The starting design is a helical minibinder of 68 residues, modelled against a TlpA family protein disulfide reductase from Aliikangiella. Every structure here is computed, and every effect comes from a prediction model's assessment of the interface rather than from an experiment.

Target sequence: MIVNQSDKQKNFTQIRKTIAYKFTLILFMNALFLAGCSQNGEFMLMNGEKRSLDDYQGSWVVVNFWAEWCAPCLEEVPELNKIHGTSADQPIQVIGVSFDPLENQQITAIINKWKIKYPVMASDPVPILPFGLPAQLPTNYLINPQGEVVEKLIGKQSAETILKAIGRTKNKN

Starting binder sequence: QIDEEEFSKAFREFIWYAAEEMKNNDISLSELRELAEAFFEAFGISPEDVDSYIDWDKFYESVKRRAQ

Predicted structure:
């Protein structure tokens, strides 16, 4: 049986309505259910190393959320490459995190295609971070050398804007 | 009000749901975009707010890859 355009449109309209209803209900159900979780920053890197954010004390850490379909995320990569492994008053480390849970093979392909030169977290196991998933991409969380999250940078950043964020936050402690 | 983390988790679930629908119904790029717009509308988010960061061709290919 070949589905004609009218039948496809009716089926698609039903799918669209189901999405609206289902995700509205999910929002309501999640508001009623809370589970306590660890606040430690624990994650696996794509090189197989298990790490904690505590391992990065003494360094500025930029945790970068990205997705393959995020055009400004791709544009940001060269700027993050420039700053990773350099220093302000302390060393600067960049760590990438995929917004989409991806298989290791997919993450590796993106690292190679985008020429990412900084570490990237594996999606499995799910990273445990002291901040939630951002609603906008890219988002960079700035963590000071004491391990405190000091700024959330929404939107595409440059090496210069990250250095400025470091400059304005290093004296708040 | 929309909890940012709850929205983001729901969006990740939407991507998987869209992939399943693409596998079953051969959804085009324009149809996928319309599904995504319905999802954002359910959370009170206009399409203009998300167009700044979504490359729809790459989004379609990403969902299509999950459908395989």

The binder's first two helices lie against a largely hydrophobic helical stretch of the target that includes F12, I15, I19, F23 and L27. Helix 1 also reaches the target's loops around F99 and L133. Helices 3 and 4, with the loop between them, gather around target W69 and its neighbors. Each candidate is compared with the reference, the best design so far, which is initially this one.

Y53S, in binder helix 3, is predicted to bind far more weakly. The tyrosine rests against target W69, P72, Q136 and L137 and hydrogen bonds to the backbones of A71 and A135. With serine, the model cannot place the binder reliably. Serine keeps a hydroxyl but has little bulk, so the likely cost is the ring that fills the space between these target loops.

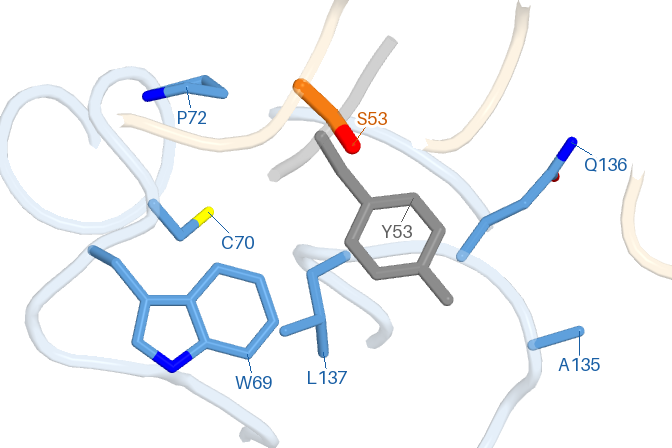
Binder Y53S beside target W69, P72, Q136 and L137, with the old side chain in gray, the new one in orange and target residues in blue. These views use one predicted model apiece and draw its polar contacts as dashes; the text follows the consensus of the predictions, so the two can differ.

With R66I in helix 4, the binder is much less likely to bind, by the model. The arginine lies against target D100 and forms a salt bridge with it, whereas the isoleucine candidate has no dependable position on the target. A short, branched hydrocarbon offers an aspartate neither charge nor hydrogen bonds, which may explain the loss.

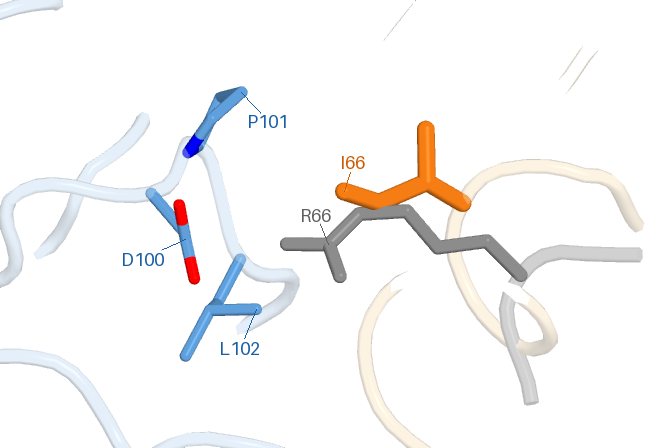
Binder R66I with target D100, P101 and L102.

I2Y, in the loop at the binder's N-terminus, is predicted to bind more tightly. The isoleucine has no consistent partner, but the tyrosine touches target A135 and hydrogen bonds to its backbone. Nearby, binder E4 and S8 gain hydrogen bonds to the backbones of target G132 and L133, and binder F11 trades contact with target W69 for D100. The longer, polar-tipped side chain appears to help fasten the start of helix 1 to the target's G132–A135 loop. This candidate becomes the reference.

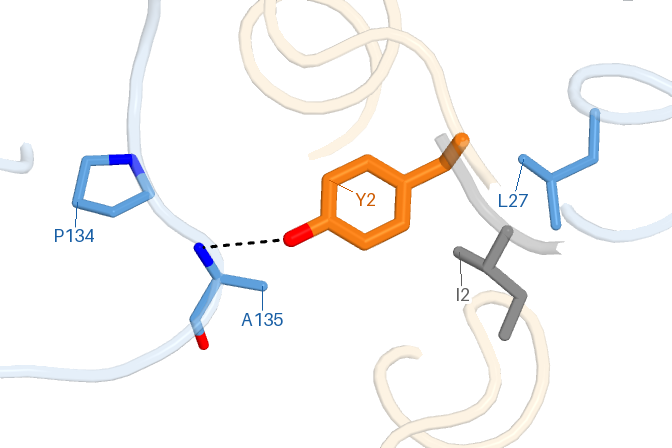
Binder I2Y with target L27, P134 and A135.

Weaker binding is predicted for E13L in helix 1. The glutamate lies against target F23, and the leucine, though more hydrophobic, makes no lasting contact. Binder E6 and A10 also lose touch with target N30 and F23, and binder S8 loses its hydrogen bond to target L133. Helix 1 seems to sit less snugly, so an aromatic neighbor is not reason enough to make a position nonpolar.

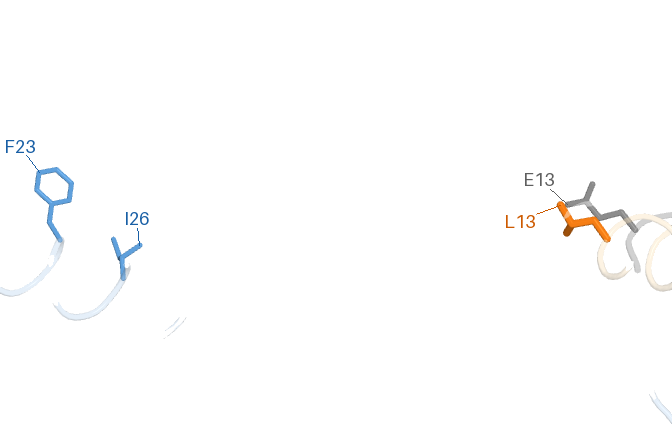
Binder E13L with target F23 and I26.

D55K, in the loop between helices 3 and 4, leaves the binder far less likely to bind, by the model. The aspartate touches target W69, and the two residues share a backbone-to-backbone hydrogen bond. Lysine could in principle make the same bond, yet no reliable complex emerges. The reversed charge or the added length may disturb the binder loop that presents this backbone.

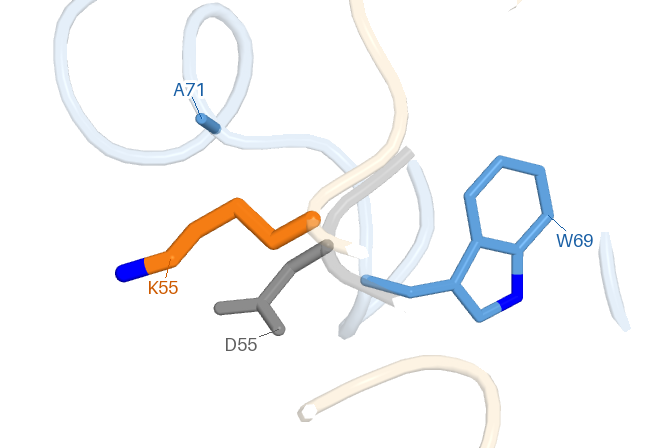
Binder D55K with target W69 and A71.

The L35Y candidate, altered in helix 2, is predicted to bind more weakly. Leucine nestles among target F12, I15, R16 and I19, while tyrosine retains only R16 and the binder shifts on the target. Binder Y2 and E4 lose their hydrogen bonds to the backbones of target A135 and G132, as E4 moves over to P134 and A135. The ring probably fits this patch poorly, with consequences that reach the start of helix 1.

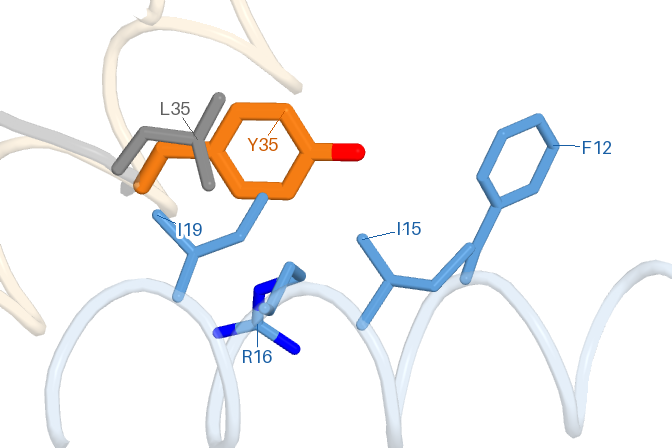
Binder L35Y with target F12, I15, R16 and I19.

F39Y, also in helix 2, is predicted to bind much more weakly. The phenylalanine meets target F23, and with a hydroxyl added the model finds no convincing arrangement of the two proteins. A plausible reading is that this hydrophobic spot has no room for the hydroxyl, or no partner to make up for the water it would shed.

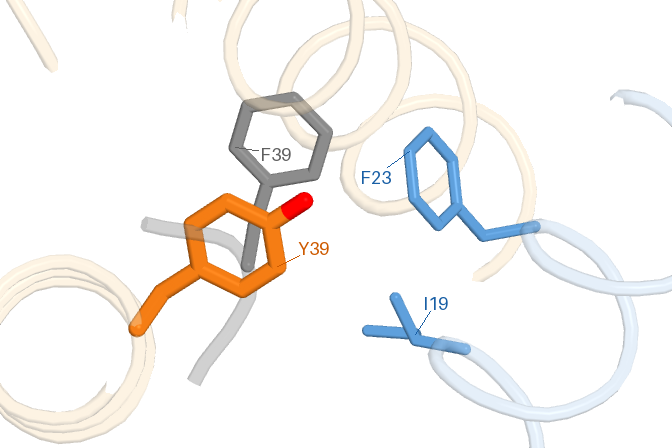
Binder F39Y with target I19 and F23.

For D55G, the model makes binding far less likely. Glycine keeps the backbone hydrogen bond to target W69 but gives up the rest of the aspartate's contact with it. Binder F11 regains W69, while binder Y2 and E4 lose their hydrogen bonds to target A135 and G132. The backbone bond is evidently not sufficient, and the aspartate side chain may steady a loop that glycine leaves too flexible.

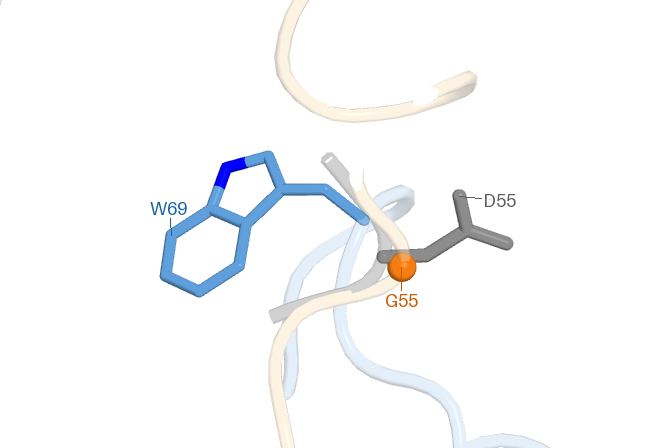
Binder D55G with target W69.

L35V is predicted to bind more weakly than the reference. Valine still reaches target R16 and I19 but loses F12 and I15. The hydrogen bonds from binder Y2 and E4 to target A135 and G132 disappear again, along with the contact between binder A10 and target F23. Since both a larger and a smaller residue cover less of this patch, leucine's size and shape seem to matter.

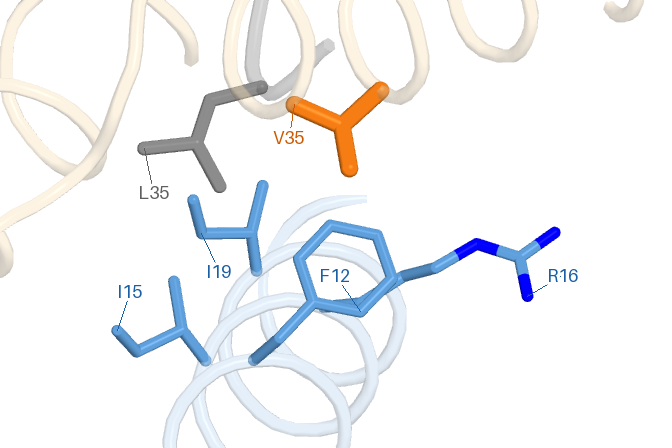
Binder L35V with target F12, I15, R16 and I19.

With D55E the binder is less likely to bind, by the model. Glutamate preserves the backbone hydrogen bond to target W69 but leans on A71 instead of the tryptophan, and binder E4 loses its hydrogen bond to target G132. The penalty is milder than for lysine or glycine, which suggests that negative charge helps here and that the shorter acid fits better.

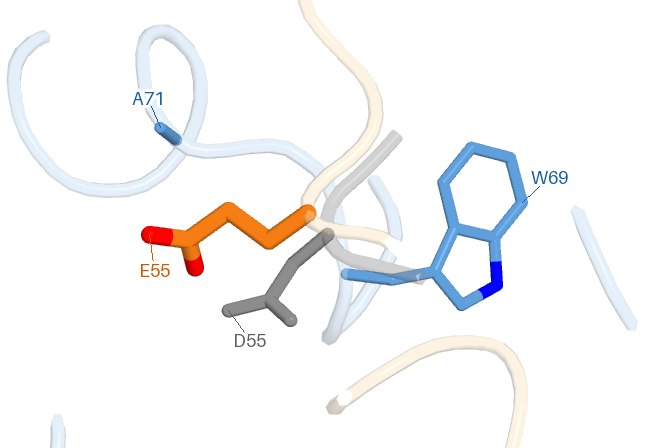
Binder D55E with target W69 and A71.

Tighter binding is predicted for Y53F. Phenylalanine keeps the ring against target W69, P72, Q136 and L137, although the contact with C70 seen in the reference and the hydrogen bonds to the backbones of A71 and A135 are gone. Elsewhere, binder F7 gains contact with target P134. Read alongside Y53S, this suggests that the site values the ring and can do without the hydroxyl, whose burial may cost more than its bond returns. The reference now carries I2Y and Y53F.

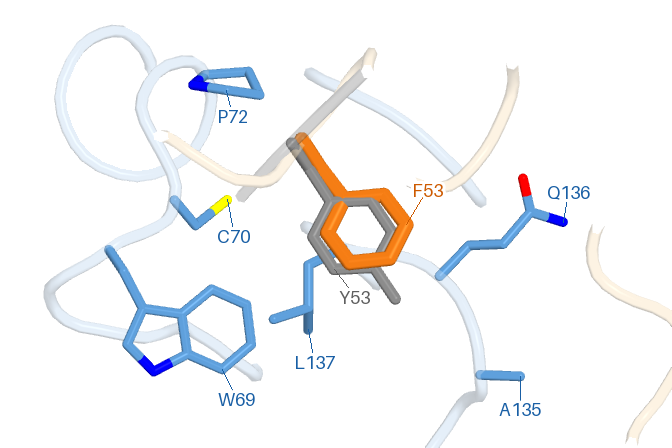
Binder Y53F with target W69, C70, P72, A135, Q136 and L137.

E4A, near the start of helix 1, is predicted to bind more weakly. The glutamate forms a salt bridge with target K152 and hydrogen bonds with Y141 and the backbone of G132. Alanine merely touches G132. Binder S8 also loses its hydrogen bond to target L133, and binder F11 loses contact with that residue, so the carboxylate probably helps position the helix beyond its own site.

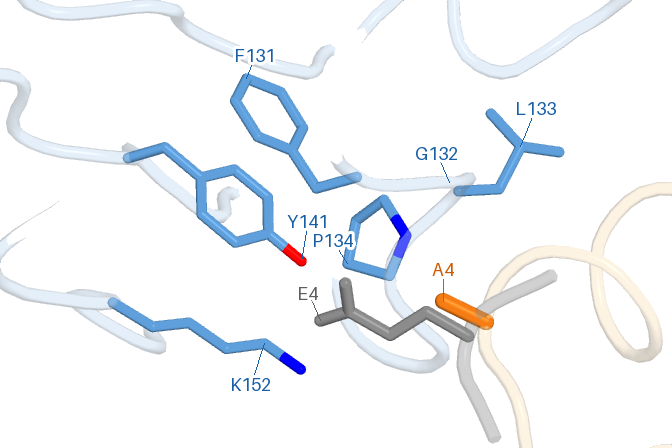
Binder E4A with target G132, L133, Y141 and K152.

The model rates F11L, in helix 1, as much less likely to bind. The phenylalanine spans target F99, D100 and L133, and with leucine in its place the binding arrangement becomes uncertain. Hydrophobic character alone seems insufficient, perhaps because leucine lacks the reach and flat face of a ring beside F99.

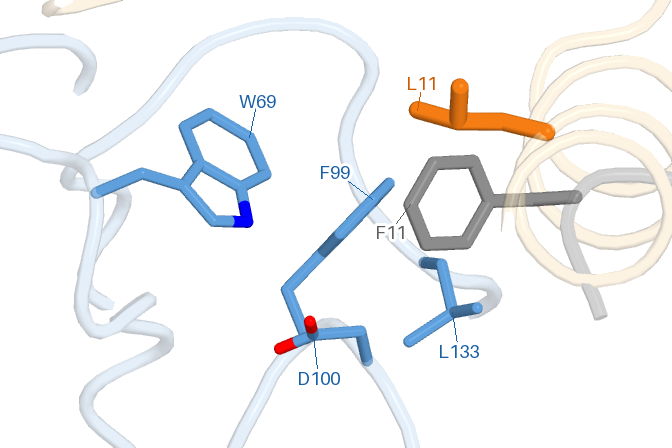
Binder F11L with target W69, F99, D100 and L133.

R65E in helix 4 gives a candidate predicted to bind more weakly. The arginine's salt bridge with target E68 is lost, and the glutamate finds no stable partner. The rest of the interface is essentially unchanged, which points to the missing charge pair as the cause.

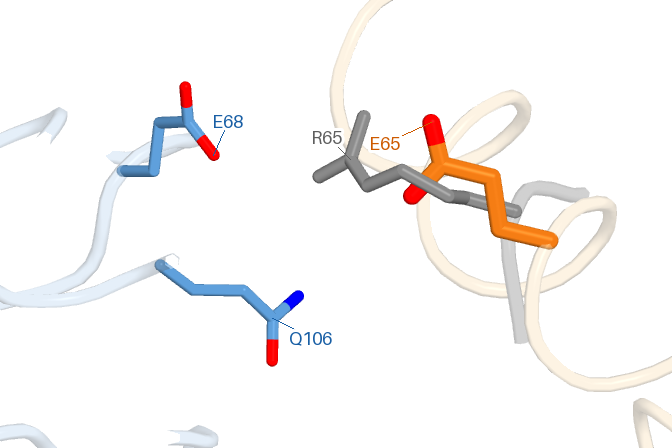
Binder R65E with target E68 and Q106.

D55Y is far less likely to bind, by the model. The reference aspartate makes its backbone hydrogen bond to target W69, but the tyrosine candidate cannot be placed with any certainty. Lysine, glycine, glutamate and tyrosine all fall short here, consistent with a loop that needs a short, acidic side chain. The contacts show no charged partner on the target, so they do not fully explain the preference.

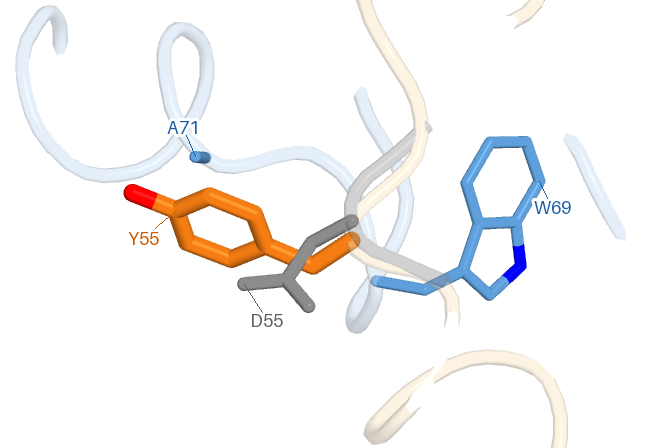
Binder D55Y with target W69 and A71.

Much weaker binding is predicted for K58E in helix 4. Like the lysine, the glutamate lies along target W69, but it brings a negative charge close to target E68. Binder F11 also loses contact with target D100 and L133. Repulsion is the likely cause, and together with R65E it suggests that this face of helix 4 should stay positive.

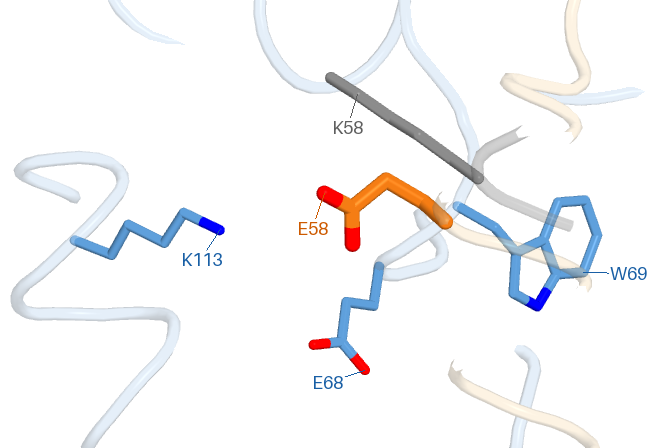
Binder K58E with target E68, W69 and K113.

F11Y is predicted to bind more tightly. The ring stays against target F99, and a hydrogen bond to D100 replaces the simple contact there. Position 11 no longer touches target L133, and binder E6 and L35 lose contact with target L27 and I15, but the new bond appears to outweigh these losses. Unlike at position 39, the added hydroxyl has an acidic partner within reach. F11Y joins I2Y and Y53F in the reference.

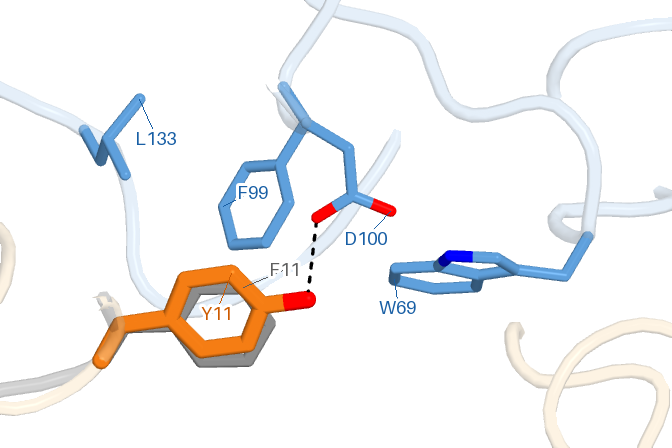
Binder F11Y with target W69, F99, D100 and L133.

On this updated reference, E4A is again predicted to bind more weakly. Alanine keeps a contact with target G132 but forfeits the salt bridge to K152 and the hydrogen bonds to Y141 and G132, and binder S8 once more loses its bond to target L133. The same result in both backgrounds supports a role for the glutamate's polar network.

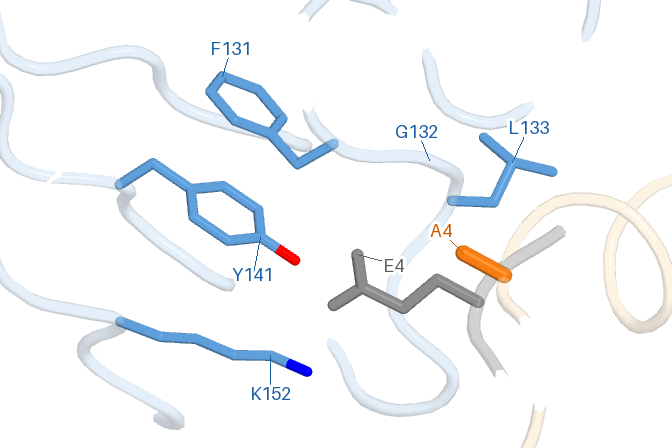
Binder E4A with target G132, L133, Y141 and K152.

The best design overall carries I2Y, F11Y and Y53F. It is predicted to bind far more tightly than the starting design, and the model is confident of its interface.

Final binder sequence: QYDEEEFSKAYREFIWYAAEEMKNNDISLSELRELAEAFFEAFGISPEDVDSFIDWDKFYESVKRRAQ

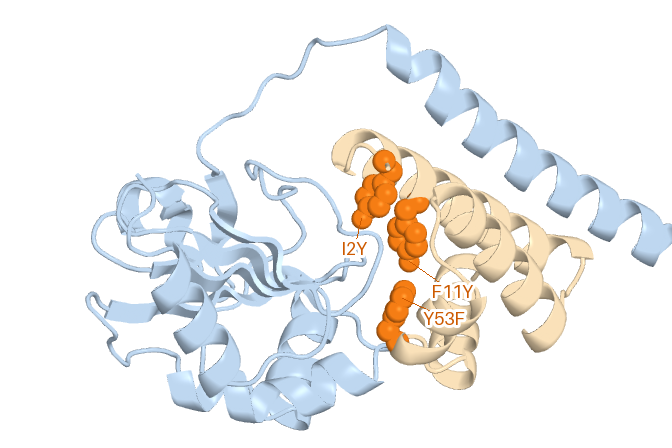
The final complex, with the target in pale blue, the binder in pale orange and the side chains that differ from the start as orange spheres.

Against this target, the predictions favor aromatic rings matched to their surroundings. Tyrosine is preferred where it finds a hydrogen bond, at binder position 2 by the backbone of target A135 and at position 11 by target F99 and D100. Phenylalanine is preferred at binder position 39, against target F23, and at position 53, among target W69, P72, Q136 and L137. Binder position 35 does best with leucine, facing target F12 and R16.

Among the polar residues, the predictions favor keeping binder E4 for target K152, Y141 and G132, binder E13 beside target F23 and K22, and binder D55 in the loop that bonds to target W69. Helix 4 is best left basic, with K58 along target W69, R65 paired with target E68, and R66 at the target's D100–P101 loop, where it hydrogen bonds to the P101 backbone in the final design. The changes they disfavor are removing the ring at binder position 11 or 53, adding a hydroxyl at 39, resizing 35, replacing D55, making 4, 13 or 66 nonpolar, and placing acids near target E68.